Client: My target is a stress-response A/B barrel domain-containing protein from Sphingomonadaceae, with this sequence: MAVVAALGSSIIAGRAIAAGSGGRKQMVHHVFFWMKTPGRWTDVDKLIAGLETLRAIPEIRELRIGVPADTENRSVVDGSYGVSELMVFDTVEDQRRYQDHPIHKRFVESCGELWDRVVVYDSIDV

The starting nanobody, numbered sequentially rather than by an antibody scheme, is: QVQLQESGGGLVQAGGSLRLSCAASGSVFSLIFGGWYRQAPGKQREFVAISFLDINVYAGSVKGRFTISRDNAKNTVYLQMNSLEPEDTAVYYCNVKQDGTSYWGQGTQVTVSA

In silico complex, binder last:
């Protein structure tokens, strides 16, 4: 019985408890883009298309690409961004591998001129 | 405003090849993105290949066997499928994006017999 595995680890460097943190606590990488030219749909289309290429990166467990939803205009709702990207990773280290992946670099090279501001919220499951 | 017509599916023996085509018509002004997805019976739809500008990317299971391309003069996206395996059996769907809208074809059946 490999009960010990979880233990030798107590430390498991804070990344993995049972052989890999992907089994217990995932992380969400949630990115919001403000376009240099708001309202130019060809730029929005191009950014969305670029984000779709990231699906080939194996570390990504889930990818959702969106635009501001047409919900009630409330003071706590920030609908000023143009495009959103939500990704799920098994571990923080997988997010780092994603960040360094050649496909991600090509995406930034192809699309980076489309936005003037990016905000990122990285969270880990509780 | 954009209509997609897929063709090229069918029945093929393992090891064979097929070429899928997806012609876009209607109010099409520039295809910078084309994608192929597939869905086997009882499974979720999965990504197969995407062509964006000069970037072509593939699912791990098809890399090296499938090639995506676009002909912008004909507003057509292609998927060349070589070395087909029975596990490639699925309905294949074409996807293009324009004006914030994602357009999908109705699907074409690919069946690979052992």
């Amino acid at each position: 019985m490999a009960v010990v595995a979880a233990l030798g680890s107590s430390i498991i460097a804070g990344r993995a408890i049972a052989a890999g943190s992907g089994g217990r606590k995932q992380m969400v990488h949630h990115v919001f883009f403000w376009m240099k030219t708001p309202g130019r749909w060809t730029d929005v289309d191009k950014l969305i298309a670029g984000l779709e290429t990231l699906r080939a990166i194996p570390e990504i467990r889930e990818l959702r690409i969106g635009v501001p939803a047409d919900t009630e205009n409330r003071s706590v709702v920030d609908g000023s961004y143009g495009v959103s990207e939500l990704m799920v990773f098994d571990t923080v280290e997988d997010q780092r591998r994603y960040q360094d992946h050649p496909i991600h670099k090509r995406f930034v090279e192809s699309c980076g001129e489309l936005w003037d501001r990016v905000v990122v919220y990285d969270s880990i499951d509780v | 405003q954009v209509q997609l017509q897929e063709s090229g599916g069918g029945l093929v023996q393992a090891g064979g090849s097929l070429r899928l085509s997806c012609a876009a018509s209607g109010s099409v002004f520039s295809l910078i993105f084309g994608g192929w997805y597939r869905q086997a019976p009882g499974k979720q739809r999965e990504f197969v290949a995407i062509s964006f500008l000069d970037i072509n990317v593939y699912a791990g299971s098809v890399k090296g066997r499938f090639t995506i391309s676009r002909d912008n003069a004909k507003n057509t996206v292609y998927l060349q499928m070589n070395s087909l395996e029975p596990e490639d059996t699925a309905v294949y769907y074409c996807n293009v994006k324009q004006d914030g809208t994602s357009y999908w074809g109705q699907g074409t059946q690919v069946t690979v017999s052992a």

How does it sit?

Consultant: Every structure and binding verdict here is computed, not measured. The binder lies against a helical surface. In CDR2, F52 nestles among the target's K46, A49, G50, T53 and C111, with I50, L53, I55 and V57 making contacts around it. CDR1's I32 and F33 reach the target's K46, A49 and E52, and framework F47 covers its R55 and A56. In CDR3, K97 forms a salt bridge with target E52, while D99 and G100 make backbone hydrogen bonds to target D45.

Client: Consider the binder changes I50→K and D99→F together. Do they raise, lower or preserve binding?

Consultant: They lower predicted binding sharply. I50 lay against the target's E52 and D99 bonded to its D45, but this mutant has no reliable docking position. Neither change can be blamed alone.

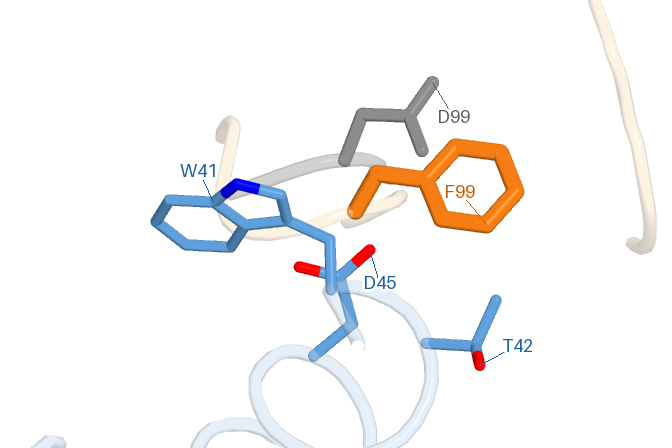
D99→F near target W41, T42 and D45, with the mutant overlaid on the earlier pose, the old side chain gray, the new orange and target residues blue. Here and below, any dashes link polar atoms that lie close in one sampled model; the text goes by what most predictions agree on, which may be fewer bonds.

Client: Does F52→W strengthen binding?

Consultant: No, predicted binding gets weaker. Tryptophan keeps phenylalanine's partners and adds target S110, but the binder's I32 loses target K46. The larger ring may crowd the site and shift its neighbors.

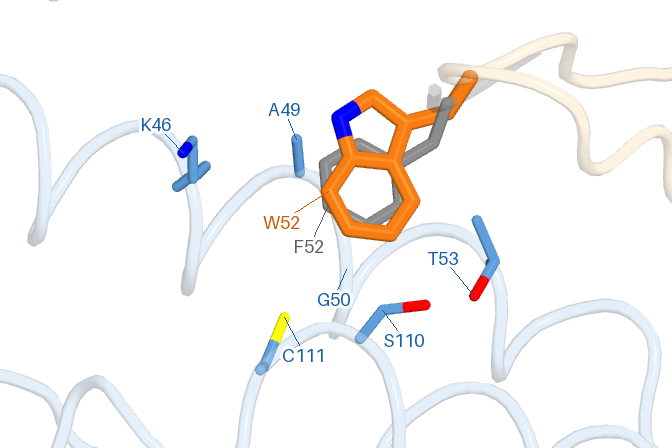
F52→W among target K46, A49, G50, T53, S110 and C111.

Client: Does a mutant with F52→Y and V57→I retain, exceed or fall short of the starting binding?

Consultant: It falls far short in the predictions. V57 touched the target's T53, A56 and I103, next to the F52 site, and now no convincing pose emerges. Enlarging both may overfill the area, though their effects can't be separated here.

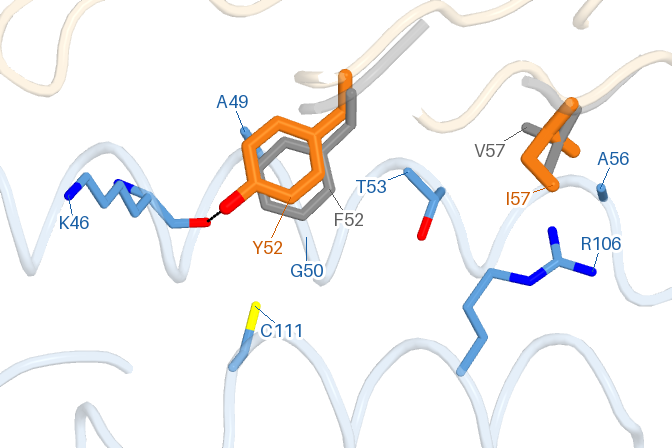
F52→Y and V57→I with target K46, A49, G50, T53, A56, R106 and C111.

Client: Any binding benefit from F33→Y with G100→R?

Consultant: Yes, a predicted benefit, making this the best design so far. Y33 meets the target's A49 and E52 just as phenylalanine did. R100 keeps the backbone bond to target D45 and also reaches W41. That extra surface could explain the gain, but the changes arrive together.

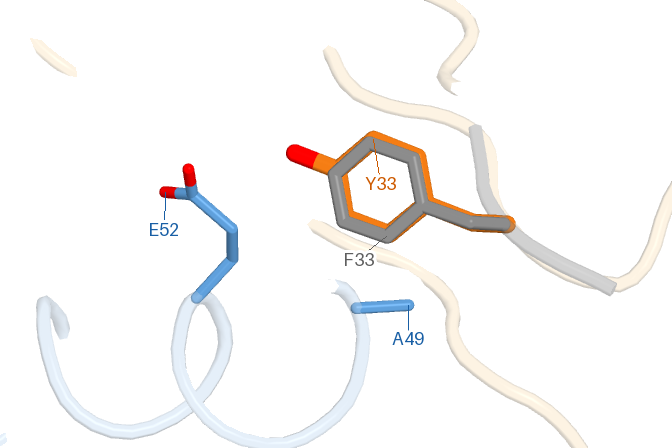
F33→Y beside target A49 and E52.

Client: Keeping both, would Y33→L hurt the binder's grip?

Consultant: Yes, it is expected to weaken binding. Leucine touches the same target residues, A49 and E52, so the contacts don't explain the loss.

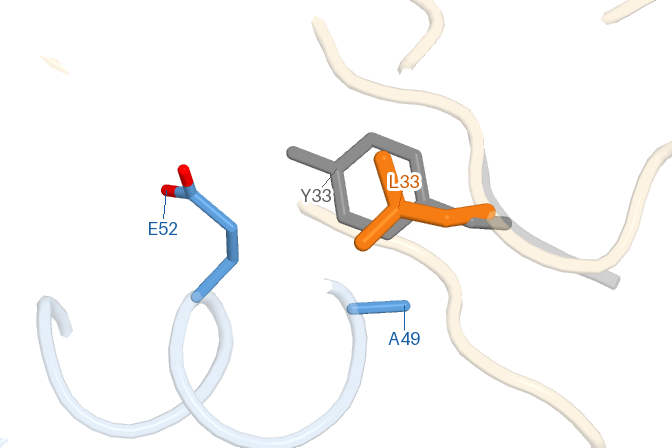
Y33→L beside target A49 and E52.

Client: With V57→N, is binding tightened or loosened?

Consultant: Greatly loosened, by the look of the model. Asparagine hydrogen-bonds to the backbone of target T53 and still touches A56, while the binder's I50 picks up T53, but contact with target I103 goes. A polar amide probably pays more to shed its water in this nonpolar spot than the bond returns.

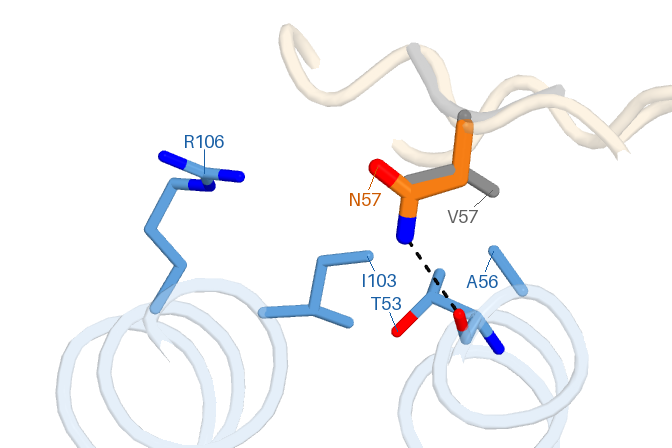
V57→N near target T53, A56, I103 and R106.

Client: Consider I50→T. Does binding rise, fall or hold?

Consultant: It is predicted to fall. Threonine keeps target E52 and adds T53, and the binder's Y37 gains a hydrogen bond to target R55. Those additions don't account for a loss, but isoleucine's larger nonpolar surface may fill the space better.

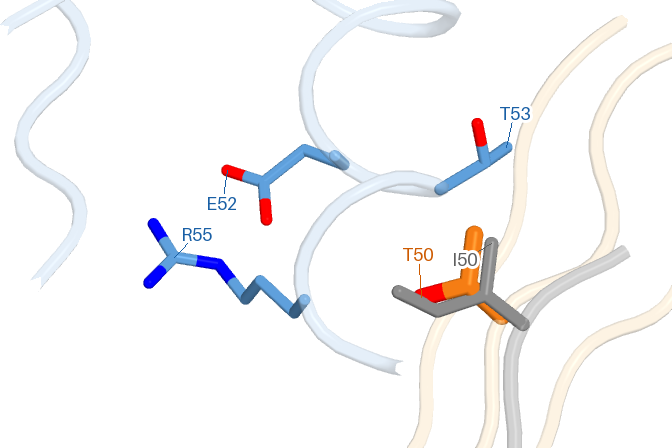
I50→T near target E52, T53 and R55.

Client: Does L53→A strengthen binding?

Consultant: No, modelled binding weakens. In the best design so far, leucine only grazes the target's K46 and S110, and alanine has no consistent partner. The bond from binder Y37 to target R55 appears again without compensating. Leucine may contribute through that light touch or by supporting CDR2.

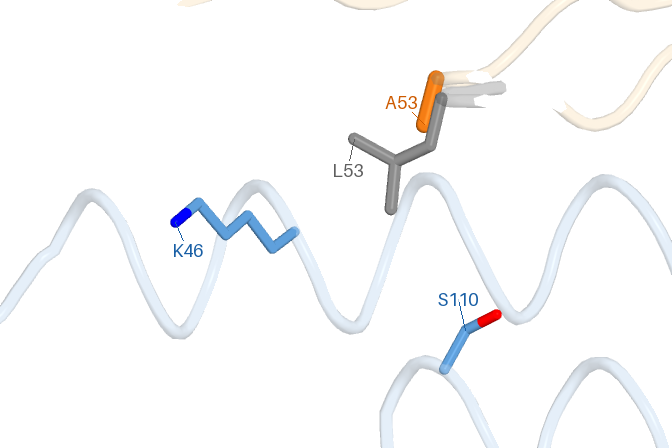
L53→A near target K46 and S110.

Client: Does the L53→Y mutant retain, exceed or fall short of the best design so far?

Consultant: It falls short by a wide predicted margin. Tyrosine rests against target K46 more firmly than leucine did, but the binder's I32 loses that same lysine. The ring may displace a useful contact. With alanine also worse, an intermediate size seems to suit this position.

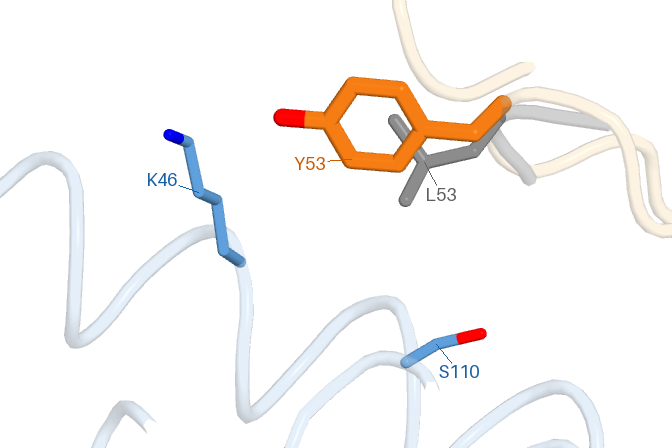
L53→Y near target K46 and S110.

Client: Any binding benefit from F52→H?

Consultant: None. It's a severe predicted liability, with no trustworthy pose left. Histidine is smaller and more polar than phenylalanine, and probably matches the site over the target's A49, G50 and C111 poorly.

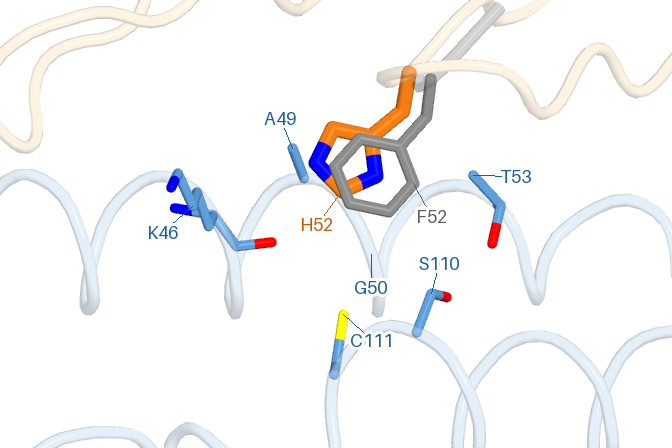
F52→H among target K46, A49, G50, T53, S110 and C111.

Client: Would D99→Q hurt the grip?

Consultant: No, it is predicted to improve it, so this becomes the best design so far. Aspartate held a negative charge close to the target's negative D45. Glutamine keeps the backbone hydrogen bond without that charge, so relieved repulsion is the likely reason.

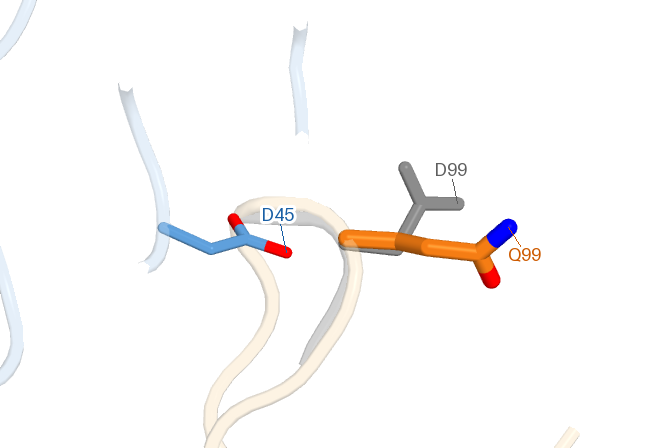
D99→Q beside target D45.

Client: With Q99 kept, does R100→G tighten or loosen binding?

Consultant: It loosens it, going by the prediction. Glycine preserves the backbone bond to target D45 but gives up arginine's contact, here with target V44, although the binder's K97 gains target I48. This isolates arginine and suggests it contributed to the earlier paired gain.

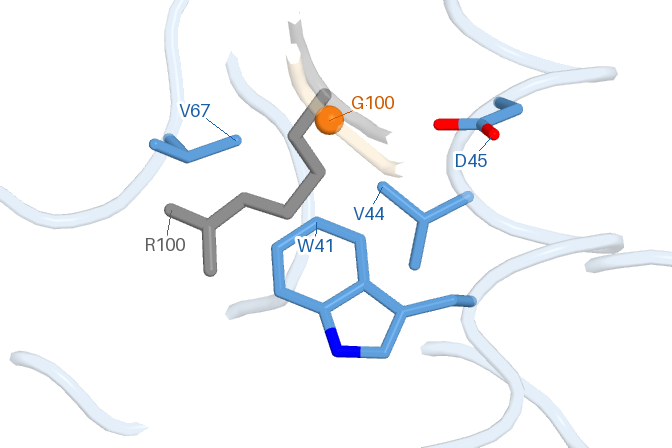
R100→G near target W41, V44, D45 and V67.

Client: Consider I32→V with F52→I. Is binding raised, lowered or preserved?

Consultant: Lowered drastically in the model, which finds no dependable placement. Both original residues touched target K46, and both replacements are smaller. Losing the flat ring over target A49 and G50 is a plausible cause, but the pair can't establish that.

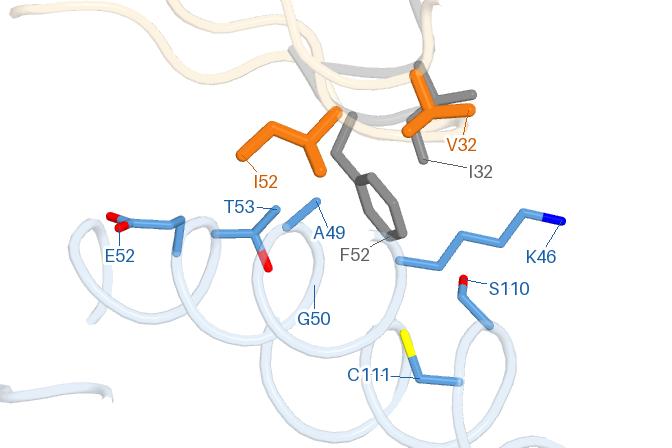
I32→V and F52→I with target K46, A49, G50, E52, T53, S110 and C111.

Client: Does I32→W strengthen binding?

Consultant: No, predicted binding gets much weaker. Tryptophan touches target K46 as isoleucine did, so the contacts leave the drop unexplained. Its bulk may be awkward to accommodate.

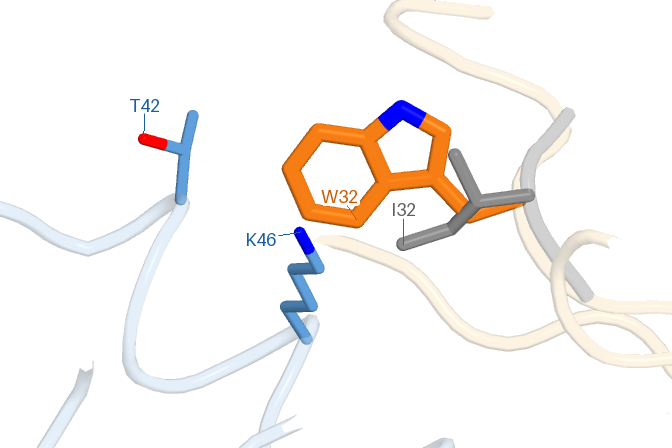
I32→W near target T42 and K46.

Client: Does the K97→I mutant retain, exceed or fall short of the best design so far?

Consultant: It exceeds it in the predictions and takes its place. The salt bridge to target E52 disappears, but isoleucine still touches that residue and adds target I48. Salt bridges near solvent often earn little because water competes for both charges, so nonpolar contact may be worth more here.

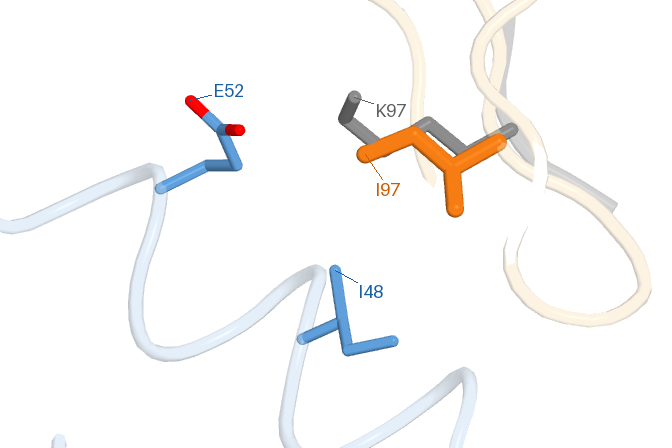
K97→I beside target I48 and E52.

Client: With I97 in place, any binding benefit from R100→G?

Consultant: None, it's again a predicted liability. Arginine now lies along the target's V44, I48 and V67. Glycine retains only the backbone bond to D45, and the binder's I97 loses target E52. Arginine's long chain seems to cover a nonpolar patch and may steady CDR3.

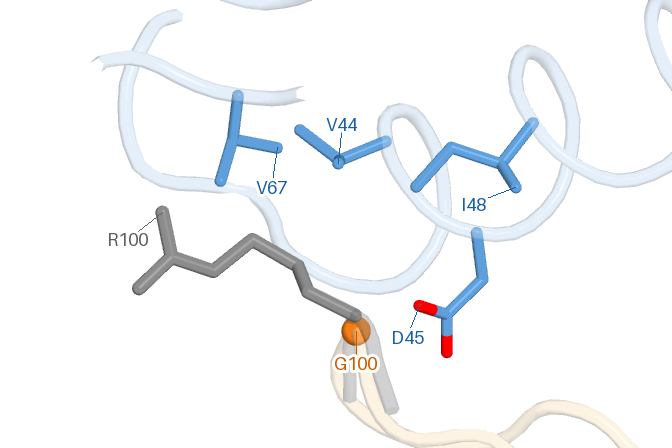
R100→G near target V44, D45, I48 and V67.

Client: Would F52→Y by itself hurt the grip?

Consultant: Yes, it should weaken predicted binding. Tyrosine keeps phenylalanine's partners and hydrogen-bonds to the backbone of target K46, yet the binder's V57 loses target I103. Making room for the hydroxyl may nudge CDR2 out of place.

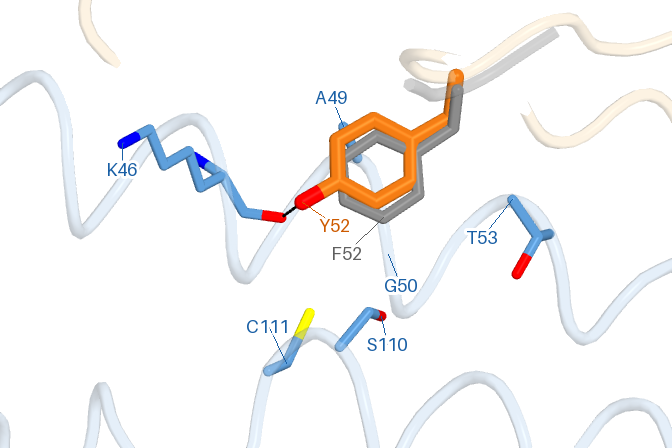
F52→Y among target K46, A49, G50, T53, S110 and C111.

Client: With Y33→Q, is binding tightened or loosened?

Consultant: Seemingly neither. Predicted binding is about the same, and Y33 stays. Glutamine keeps target A49 and lets go of E52, so a ring appears unnecessary. Since leucine fared worse in an earlier design, this position may prefer a side chain with a polar end.

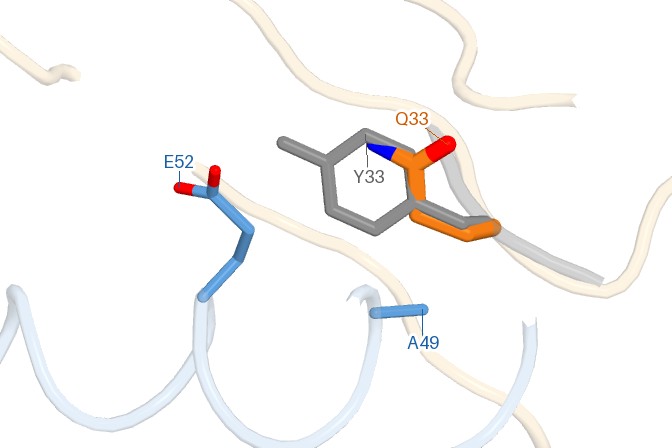
Y33→Q beside target A49 and E52.

Client: Consider F52→V with I55→L. Do they raise, lower or preserve binding?

Consultant: They lower it steeply in the predictions. Valine keeps the target's A49 and T53 but no longer reaches K46, G50 or C111. L55 holds target R106 and adds T53, and the binder's I32 gains target D45. An underfilled site at 52 is the likelier cause, though neither change is tested alone.

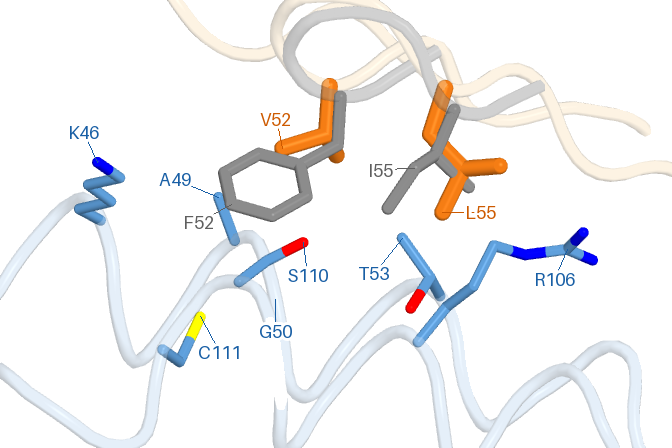
F52→V and I55→L with target K46, A49, G50, T53, R106, S110 and C111.

Client: Which design comes out best overall?

Consultant: The one carrying F33→Y, K97→I, D99→Q and G100→R, with a confidently modelled interface and far better predicted binding than the start. Its sequence is: QVQLQESGGGLVQAGGSLRLSCAASGSVFSLIYGGWYRQAPGKQREFVAISFLDINVYAGSVKGRFTISRDNAKNTVYLQMNSLEPEDTAVYYCNVIQQRTSYWGQGTQVTVSA

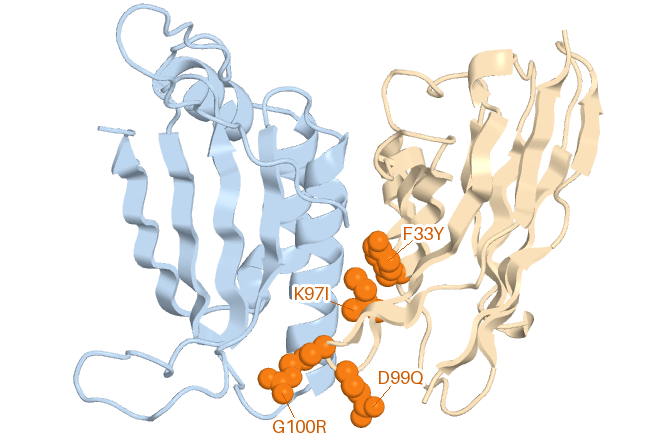
The whole final complex, with the target pale blue, the binder pale orange and side chains that differ from the start as orange spheres.

Client: What does this target want from a binder?

Consultant: The predictions favor a nonpolar, closely fitted CDR2 centered on F52, over the target's A49, G50, T53 and C111. Every mutant replacing that phenylalanine fares worse. Around it they favor medium-sized aliphatic side chains: I32 against target K46, I50 by E52, L53 at the edge and V57 reaching I103. Binder position 33 accepts tyrosine or glutamine.

In CDR3 they favor nonpolar I97 against target I48, uncharged Q99 beside target D45, and a long arginine at 100 across target V44, I48 and V67, with the backbone bonds to D45 intact. They disfavor a negative charge at binder position 99, glycine at 100, bulky rings at 32 or 53, alanine at 53, leucine at 33, and polar replacements at 50, 52 or 57, even ones that add a hydrogen bond.